The target is the cytochrome c domain-containing protein from Chitinophagaceae bacterium.

Target sequence: MKNIYFCLLLFFSLSCHTKSAAHDQSAIKDLQNKISHIYQPGFGDIMSIIQIHHAKLWFAAVQHNWALANFEIGEIKEGIEDIEQYKKEEHGDYVAAMKMIDEPIDMVAKAIEQKNDSAFHKNYILLTNTCNTCHQATGHAFIQIKVPDYSPAINQEFSPMPKQ

Starting antibody Fv, with the heavy chain (HC) and light chain (LC) each numbered sequentially: VH: EVQLVESGGGLVQPGGSLRLSCAASGFTIDDHVLHWVRQAPGKGLEWVASIDPDYGYTYYADSVKGRFTISADTSKNTAYLQMNSLRAEDTAVYYCARRSFVYHNSIYYWGQGTLVTVSS VL: DIQMTQSPSSLSASVGDRVTITCRASQSRRSRLAWYQQKPGKAPKLLIYSAGKRVSGVPSRFSGSRSGTDFTLTISSLQPEDFATYYCQQSGGYRLTFGQGTKVEIK

Predicted structure:
Amino acid sequence: MKNIYFCLLLFFSLSCHTKSAAHDQSAIKDLQNKISHIYQPGFGDIMSIIQIHHAKLWFAAVQHNWALANFEIGEIKEGIEDIEQYKKEEHGDYVAAMKMIDEPIDMVAKAIEQKNDSAFHKNYILLTNTCNTCHQATGHAFIQIKVPDYSPAINQEFSPMPKQ
Amino acid sequence: EVQLVESGGGLVQPGGSLRLSCAASGFTIDDHVLHWVRQAPGKGLEWVASIDPDYGYTYYADSVKGRFTISADTSKNTAYLQMNSLRAEDTAVYYCARRSFVYHNSIYYWGQGTLVTVSS
Amino acid sequence: DIQMTQSPSSLSASVGDRVTITCRASQSRRSRLAWYQQKPGKAPKLLIYSAGKRVSGVPSRFSGSRSGTDFTLTISSLQPEDFATYYCQQSGGYRLTFGQGTKVEIK
């Protein structure tokens, strides 16, 4: 008789504690589900952003807006880093192939820093060809990037502001 | 070769003024953001001020705002830090620094530093 | 402003040890973080940019990584020349923030 009531009291105490822990775990699970449904850009979405900056980079540099050119090459770097950070698990083989982009990016950035038109032109073409090499290697050969004919931002002035 | 050479450090009394210079070579200072970073004896690095030459924007740490003024003279290829109302806590080695585009605007180029001592 | 919390403030290690230094940003920085090495009487030296990319000439034993707002500098096998103070710094902006530093000392 005493042992049965003692066990029942322990079960009630454990049940109340388990209920409180279950509510906390339910709240954590609900937050985790909400986090898992937060929109993240897809691989293709990030690539579209990179493509815009690749195009703007050309018009910035050929108009000698080297500050804007440095901004645009920086945004390309950021886009590639976003893919490495957020898409490595799902697209690990694509992320590995994208490492070939690192050196052409650095060569373009160096040409921008030096204000070297000839090196910029050469290294921008190398970067562009390397983008296409990676597209071919990942089964996306139908996506061909070229030196742009027209600005992707018709409402942007690419010329540098006159210095006062 | 990019070089930054600081000068103008020395001993100054509290409430005094001092102007630091950063002479640049291997690049034109109006093409790049320049920073002043200081380090008190035995302490860590503390950002002080920055100048963006494109539009003349200046940025200051809260600890120096209103007392220090960063400027640049393109004709001398030299940046300046005018330090007024100096305090004992301003005692530090002051570095002039520049970012690198290759290293995604991280600070790659540093001067040797100039020591400022604020003491009675 | 963004605050950088660096830990530990100091550590003692032997040659050959694996050393890990962490830096936490108060807000998201993407990969805009740099690591510096400083030896006494010298200016800081940039080691790592964009959270995980080595500057040209930096030995491969140095690596950086990011998880959200947490950043890590790792020295896989500590060498005698690696005893120095290390700083993280938020990068790419005009207002800079450094961590307080980590002094790596010989045990």
């Amino acid at each position: 008789m005493k042992n049965i009531y003692f066990c029942l009291l322990l079960f009630f105490s454990l049940s109340c504690h388990t209920k409180s822990a279950a509510h906390d775990q339910s709240a954590i699970k609900d937050l985790q589900n909400k986090i898992s449904h937060i929109y993240q850009p897809g691989f293709g979405d990030i690539m579209s952003i990179i493509q815009i900056h690749h195009a703007k980079l050309w018009f910035a540099a050929v108009q000698h807006n080297w500050a804007l050119a440095n901004f645009e090459i920086g945004e390309i770097k950021e886009g590639i880093e976003d893919i490495e950070q957020y898409k490595k698990e799902e697209h690990g083989d694509y992320v590995a192939a994208m490492k070939m982009i690192d050196e052409p990016i650095d060569m373009v950035a160096k040409a921008i820093e030096q204000k070297n038109d000839s090196a910029f032109h050469k290294n921008y073409i190398l970067l562009t060809n390397t983008c296409n090499t990676c597209h071919q290697a990942t089964g996306h050969a139908f996506i061909q990037i070229k030196v742009p004919d027209y600005s992707p931002a018709i409402n942007q002035e690419f010329s540098p502001m006159p210095k006062q | 070769e990019v070089q930054l050479v600081e000068s103008g450090g020395g001993l100054v009394q509290p409430g005094g003024s001092l102007r630091l210079s950063c002479a640049a070579s291997g690049f034109t200072i109006d093409d790049h953001v320049l920073h002043w970073v200081r380090q008190a004896p035995g302490k860590g690095l503390e950002w002080v001020a920055s100048i963006d030459p494109d539009y003349g924007y200046t940025y200051y740490a809260d600890s120096v705002k209103g007392r220090f003024t960063i400027s640049a003279d393109t004709s001398k290829n030299t940046a300046y830090l005018q330090m007024n109302s100096l305090r004992a806590e301003d005692t530090a080695v002051y570095y002039c620094a520049r970012r690198s585009f290759v290293y995604h605007n991280s600070i790659y180029y540093w001067g040797q530093g100039t020591l400022v001592t604020v003491s009675s | 402003d963004i605050q950088m919390t660096q830990s530990p403030s100091s550590l003692s290690a032997s040659v050959g040890d694996r050393v890990t230094i962490t830096c936490r940003a108060s807000q998201s920085r993407r990969s805009r973080l740099a690591w510096y090495q400083q030896k006494p009487g010298k200016a800081p030296k940039l080691l790592i940019y964009s959270a995980g990319k080595r500057v040209s000439g930096v030995p491969s034993r140095f690596s950086g990584s990011r998880s959200g707002t947490d950043f890590t500098l790792t020295i896989s096998s500590l060498q005698p020349e690696d005893f120095a103070t290390y700083y993280c710094q938020q990068s790419g902006g005009y207002r800079l923030t450094f961590g307080q530093g980590t002094k790596v000392e010989i045990k």

All structures, and the effect of every substitution on binding, are computational predictions rather than measurements.

The first mutant carries LC p.Tyr49Leu, at a framework position where the tyrosine only grazes target Asp106. Predicted binding by this mutant trails that of the parent sequence, which is the best design so far and changes only when a mutant improves on it. The complex cannot be modelled reliably, so the leucine's contacts are unknown. So marginal a contact hardly explains the loss, although the aromatic ring may support the neighbouring binding loops.

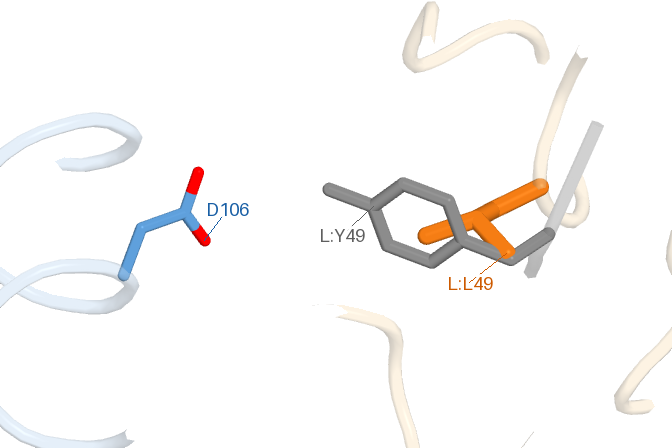
LC p.Tyr49Leu beside target Asp106, with the old side chain in gray, the new one in orange and the target in blue. Each close-up shows one of several predicted models, with close polar atoms joined by dashes; the text follows the consensus of the predictions, so the two can differ.

HC p.Val102Met alters a CDR-H3 valine that rests against target Ala109 and Lys110 and makes a backbone hydrogen bond with target Lys77. Binding is assessed computationally as far weaker than that of the parent sequence. No dependable binding geometry emerges. A compact, β-branched residue probably fits against this target helix more easily than a long, flexible methionine.

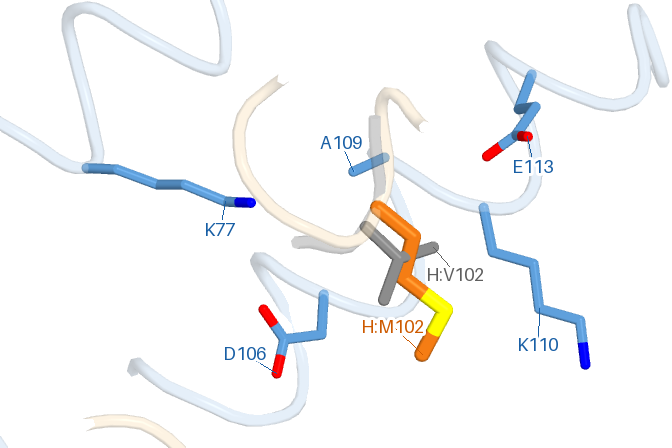
HC p.Val102Met with target Lys77, Asp106, Ala109, Lys110 and Glu113.

HC p.Phe101Ile is combined with LC p.Lys53Asn. In CDR-H3, HC Phe101 lies against target Asn70, Ile112 and Glu113, with backbone hydrogen bonds to target Lys77 and Glu113. In CDR-L2, LC Lys53 contacts target Glu81 and forms a salt bridge with target Asp102. Introducing the pair is expected to lower binding sharply. The new contacts are uncertain, and loss of the aromatic surface, the positive charge or both could be responsible.

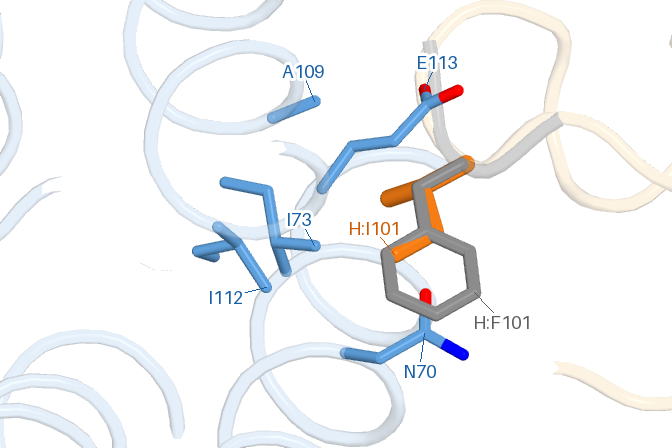
HC p.Phe101Ile with target Asn70, Ile73, Ala109, Ile112 and Glu113.

LC p.Arg32Gln replaces a CDR-L1 arginine that forms salt bridges with target Glu75 and Glu78 and also leans on the latter. For this substitution, predicted binding is much lower. The antibody can no longer be placed with confidence. Glutamine can donate hydrogen bonds but is shorter and neutral, which suggests that this acidic stretch of target helix needs the charge and reach of arginine.

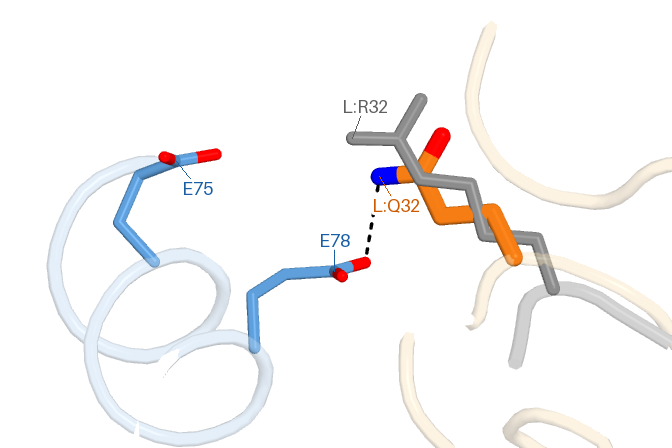
LC p.Arg32Gln with target Glu75 and Glu78.

The next mutant pairs HC p.Asp30Gln with HC p.His104Lys. The CDR-H1 aspartate forms a salt bridge with target Lys163, while the CDR-H3 histidine hydrogen-bonds to the backbone of target Gly74 and sits against target Lys77 and Glu78. Modelled binding after these substitutions is far worse than that of the parent sequence. No trustworthy structure results. Lysine may be a poor replacement for a flat ring with a directional hydrogen bond, but neutralizing the aspartate could also contribute.

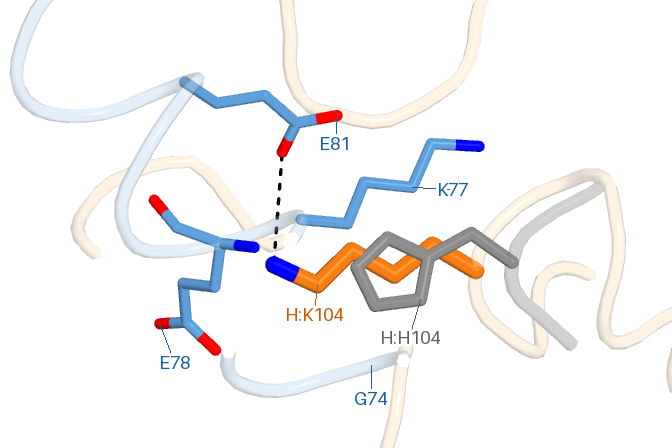
HC p.His104Lys with target Gly74, Lys77, Glu78 and Glu81.

HC p.Asp30Ser and HC p.Phe101Gln remove, respectively, the carboxylate paired with target Lys163 and the ring lying on target Asn70, Ile112 and Glu113. Once they are introduced, the antibody is predicted to become a much weaker binder. Its position on the target is unresolved. Both an ion pair and nonpolar packing are plausibly lost, and this mutant cannot separate their effects.

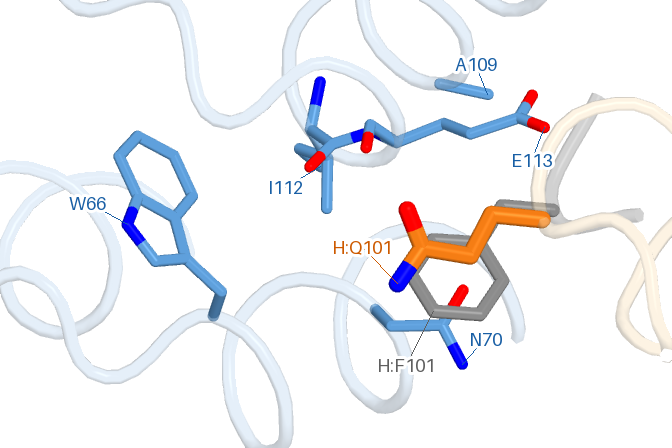
HC p.Phe101Gln with target Trp66, Asn70, Ala109, Ile112 and Glu113.

HC p.Ser100Tyr and HC p.His104Leu both fall in CDR-H3. The serine just brushes target Glu113, whereas the histidine engages target Gly74, Lys77 and Glu78. Computed binding by this mutant falls far behind that of the parent sequence. Neither new side chain can be located reliably. The leucine side chain cannot hydrogen-bond to the target backbone, and the tyrosine may crowd the loop, so either could account for the decline.

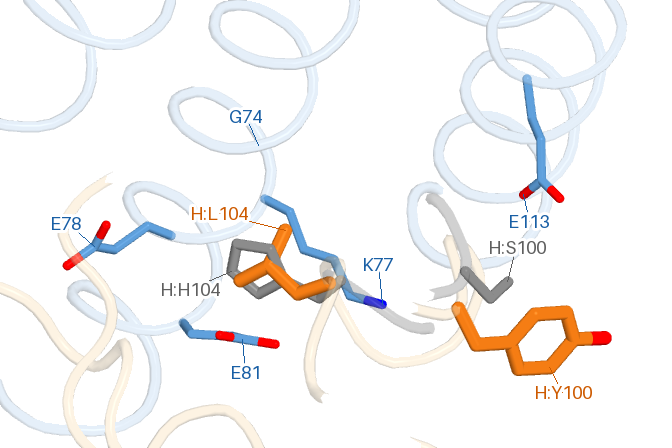
HC p.His104Leu and HC p.Ser100Tyr with target Gly74, Lys77, Glu78, Glu81 and Glu113.

HC p.Tyr55Phe takes a hydroxyl from the CDR-H2 ring touching target Met161, and the accompanying HC p.Phe101Tyr adds one to the ring against target Asn70, Ile112 and Glu113. Binding is predicted to be on par with that of the parent sequence, which is retained. Both new residues keep the contacts of their predecessors, although LC Arg30 loses a hydrogen bond to the backbone of target Glu78. The six-membered ring appears to matter more than the hydroxyl at both sites.

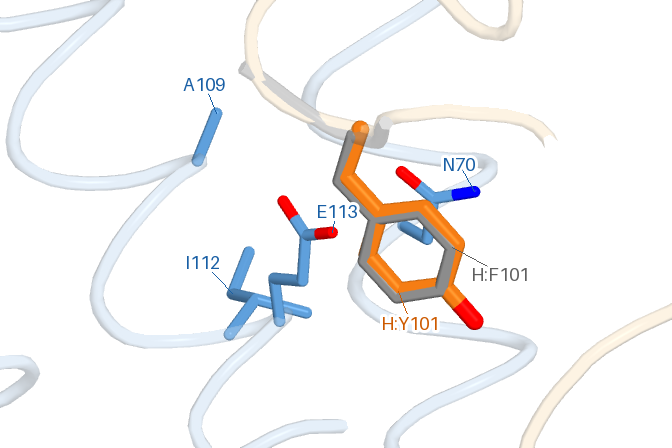
HC p.Phe101Tyr with target Asn70, Ala109, Ile112 and Glu113.

HC p.Phe101Gln now appears alone, replacing the ring that meets target Asn70, Ile112 and Glu113 while HC Asp30 stays in place. Introducing it is expected to reduce binding greatly. No credible complex is obtained. This substitution is thus sufficient for a large loss without HC p.Asp30Ser, probably because a flexible polar amide cannot reproduce the broad packing face of the ring.

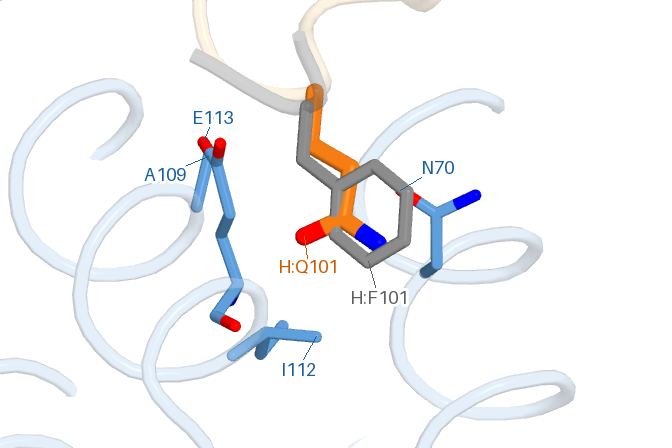
HC p.Phe101Gln with target Asn70, Ala109, Ile112 and Glu113.

HC p.Arg98Ile and HC p.Phe101His change CDR-H3 residues that converge on target Glu113, the arginine through a salt bridge and the phenylalanine through packing and a backbone hydrogen bond. For this pair, computed binding is far lower. The resulting contacts cannot be assigned. Isoleucine removes the charge, and histidine, though aromatic, is smaller and more polar than phenylalanine; either change may be costly.

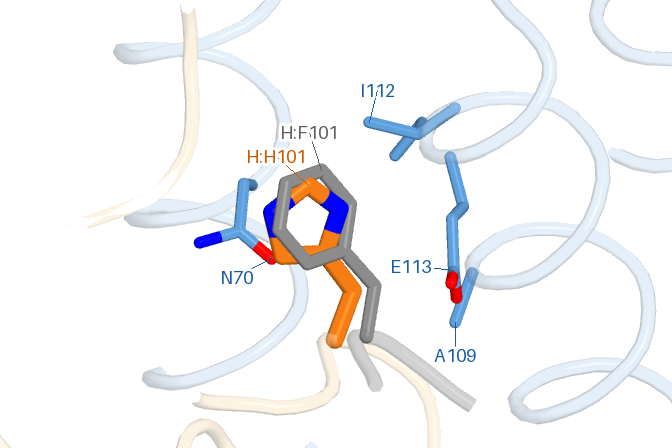
HC p.Phe101His with target Asn70, Ala109, Ile112 and Glu113.

HC p.Phe101Lys puts a positive side chain in place of the ring beside target Asn70, Ile112 and Glu113. Predicted binding after this substitution is much worse than that of the parent sequence. The model settles on no convincing arrangement. Although lysine could in principle pair with target Glu113, charge apparently does not compensate for aromatic packing here.

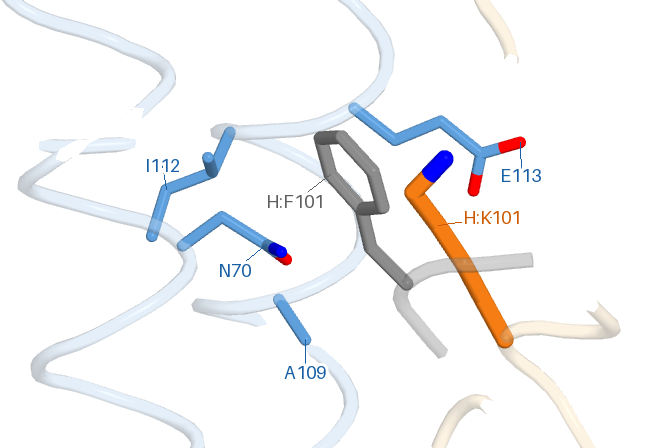
HC p.Phe101Lys with target Asn70, Ala109, Ile112 and Glu113.

HC p.His32Phe is combined with HC p.Phe101Tyr. The CDR-H1 histidine scarcely reaches target Glu113, while HC Phe101 lies against that residue and target Asn70 and Ile112. With both substitutions in place, the antibody becomes a tighter binder in the prediction, and this mutant is the new parent sequence. HC Phe32 now presses against target Glu113, and HC Tyr101 preserves the earlier packing and backbone hydrogen bonds. Because HC p.Phe101Tyr brings no gain alongside HC p.Tyr55Phe, the added packing by HC Phe32 is a plausible cause, but neither substitution is tested alone.

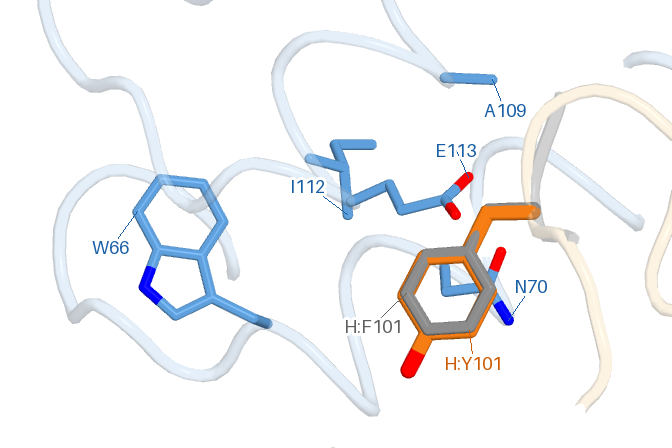
HC p.Phe101Tyr with target Trp66, Asn70, Ala109, Ile112 and Glu113.

On this background, LC p.Leu96Tyr replaces a CDR-L3 leucine that has no persistent contact with the target. Modelled binding by the mutant resembles that of the parent sequence, and the substitution is not carried forward. The tyrosine does not engage the target consistently either, which probably explains why its extra bulk makes little difference.

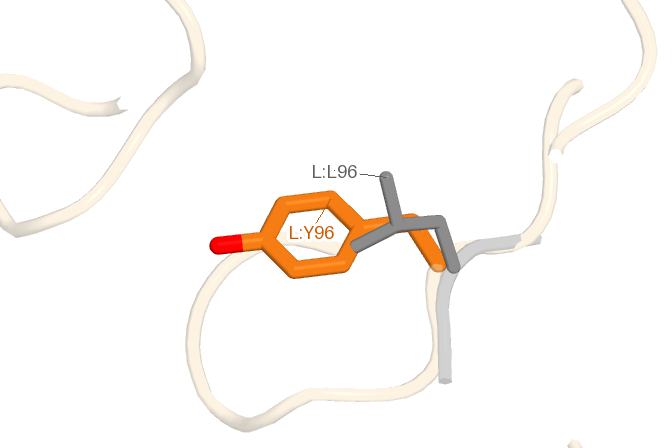
LC p.Leu96Tyr, with no target residue near enough to be drawn.

HC p.Arg98Glu reverses the charge of the residue that forms a salt bridge with target Glu113. Binding is computed to be far weaker than that of the parent sequence. HC Glu98 makes no lasting target contact, and a new hydrogen bond from HC Tyr109 to target Glu113 does not make up the deficit. Loss of the ion pair, perhaps compounded by repulsion between carboxylates, is the likely reason, consistent with the earlier mutant containing HC p.Arg98Ile.

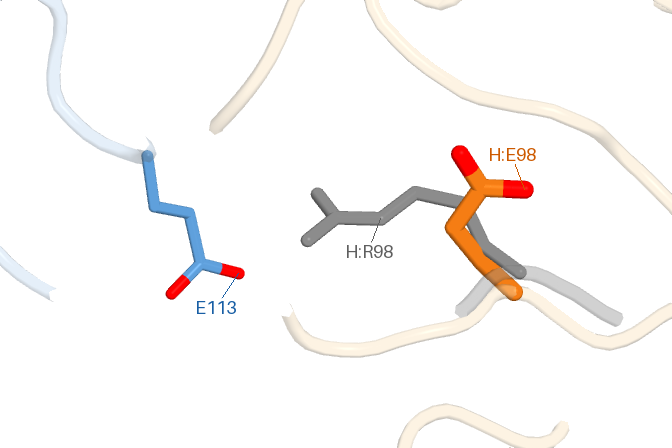
HC p.Arg98Glu with target Glu113.

HC p.Ser100Thr and HC p.Val102Thr are introduced together. In the current parent sequence, the serine lightly touches target Glu113, and the valine rests on target Lys110 with backbone hydrogen bonds to target Lys77 and Glu113. These substitutions are expected to lower binding severely. The bound arrangement is too uncertain to interpret. Threonine adds a branch at HC position 100 and polarity at HC position 102, and either might disturb a closely fitted loop.

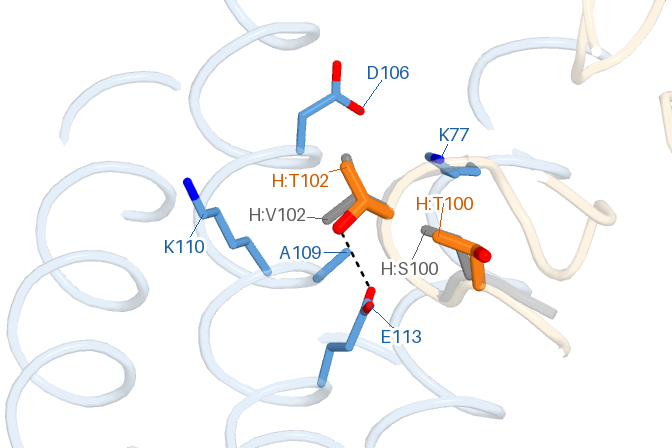
HC p.Val102Thr and HC p.Ser100Thr with target Lys77, Asp106, Ala109, Lys110 and Glu113.

HC p.His104Asn changes only the histidine that hydrogen-bonds to the backbone of target Gly74 and lies along target Lys77 and Glu78. For this substitution, predicted binding is lower. The asparagine still touches target Lys77 but loses the other interactions. Its shorter side chain seems unable to supply both the hydrogen bond and the packing of the imidazole, a requirement that would also fit the mutants with lysine or leucine here.

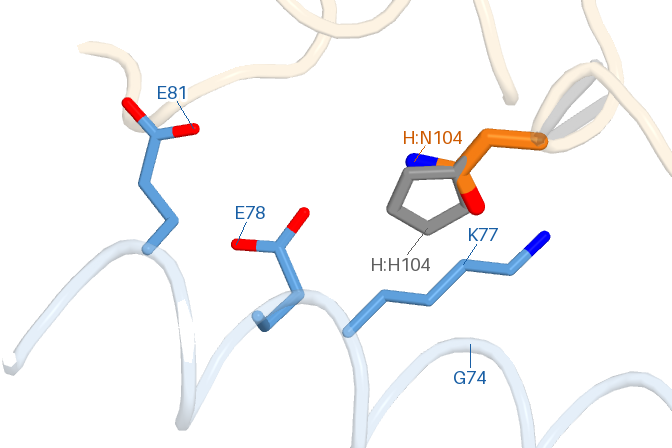
HC p.His104Asn with target Gly74, Lys77, Glu78 and Glu81.

LC p.Gly92Gln adds a side chain at a CDR-L3 position with no stable target contact. Modelled binding after this substitution is better than that of the parent sequence, and the change is kept. The glutamine itself makes no sustained contact. Elsewhere, HC His104 gains packing against target Gly74, while LC Arg32 stops packing against target Glu78 but retains its salt bridges. These shifts do not clearly explain the gain; replacing a flexible glycine may act indirectly by restraining the loop.

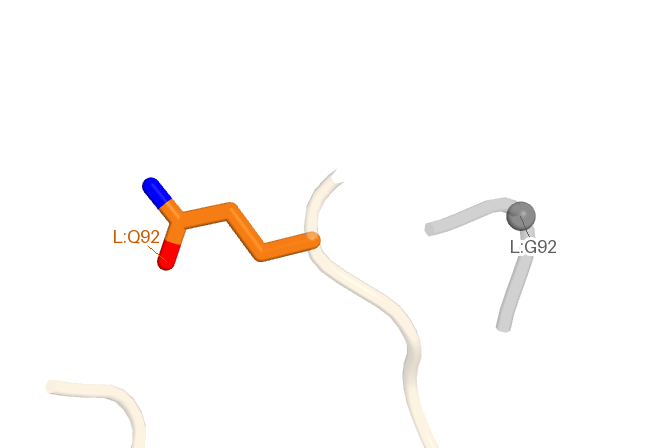
LC p.Gly92Gln, with the previous antibody superimposed on the new pose and no target residue near enough to be drawn.

The best design overall carries HC p.His32Phe, HC p.Phe101Tyr and LC p.Gly92Gln. Its predicted binding is far better than that of the starting antibody, although the interface is modelled with only moderate confidence.

Final sequence: VH: EVQLVESGGGLVQPGGSLRLSCAASGFTIDDFVLHWVRQAPGKGLEWVASIDPDYGYTYYADSVKGRFTISADTSKNTAYLQMNSLRAEDTAVYYCARRSYVYHNSIYYWGQGTLVTVSS VL: DIQMTQSPSSLSASVGDRVTITCRASQSRRSRLAWYQQKPGKAPKLLIYSAGKRVSGVPSRFSGSRSGTDFTLTISSLQPEDFATYYCQQSQGYRLTFGQGTKVEIK

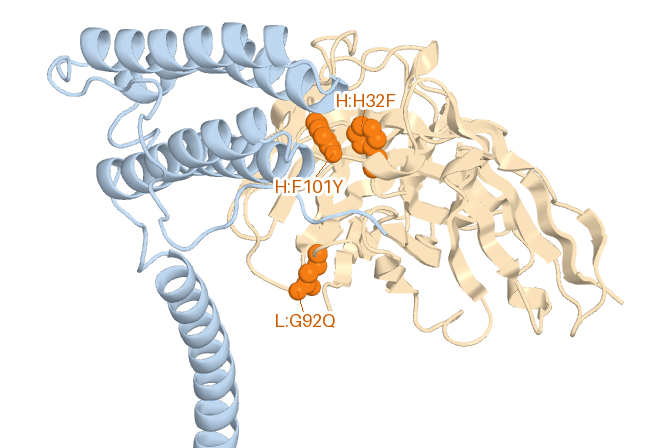
The whole final complex, with the target in pale blue, the antibody in pale orange and the side chains that differ from the start as orange spheres.

Against this target, the predictions favor a closely fitted CDR-H3 supported by complementary charges. HC position 101 does best with phenylalanine or tyrosine against target Asn70, Ile112 and Glu113. Beside it, compact, nonpolar HC Val102 suits the helix bearing target Ala109 and Lys110, and HC His104 combines ring packing with a hydrogen bond to the backbone of target Gly74. Positive side chains are favored opposite the target's glutamates, notably HC Arg98 at target Glu113 and LC Arg32 at target Glu75 and Glu78. In the final model, LC Arg30 and LC Lys53 extend this pairing across the acidic surface, and HC Asp30, HC Asp31 and HC Asp54 meet target Lys115 or Lys163, although their individual contributions are not isolated.

The predicted gains come from mutants that conserve this core chemistry while changing positions with little or no contact: phenylalanine at HC position 32, together with HC Tyr101, and glutamine at LC position 92. The predictions disfavor non-aromatic residues at HC position 101, removal or reversal of the key arginine charges, a longer side chain at HC position 102, replacement of HC His104, and leucine in place of LC Tyr49. Enlarging HC Ser100 or making HC Val102 polar also appears risky, though that evidence comes only from paired substitutions.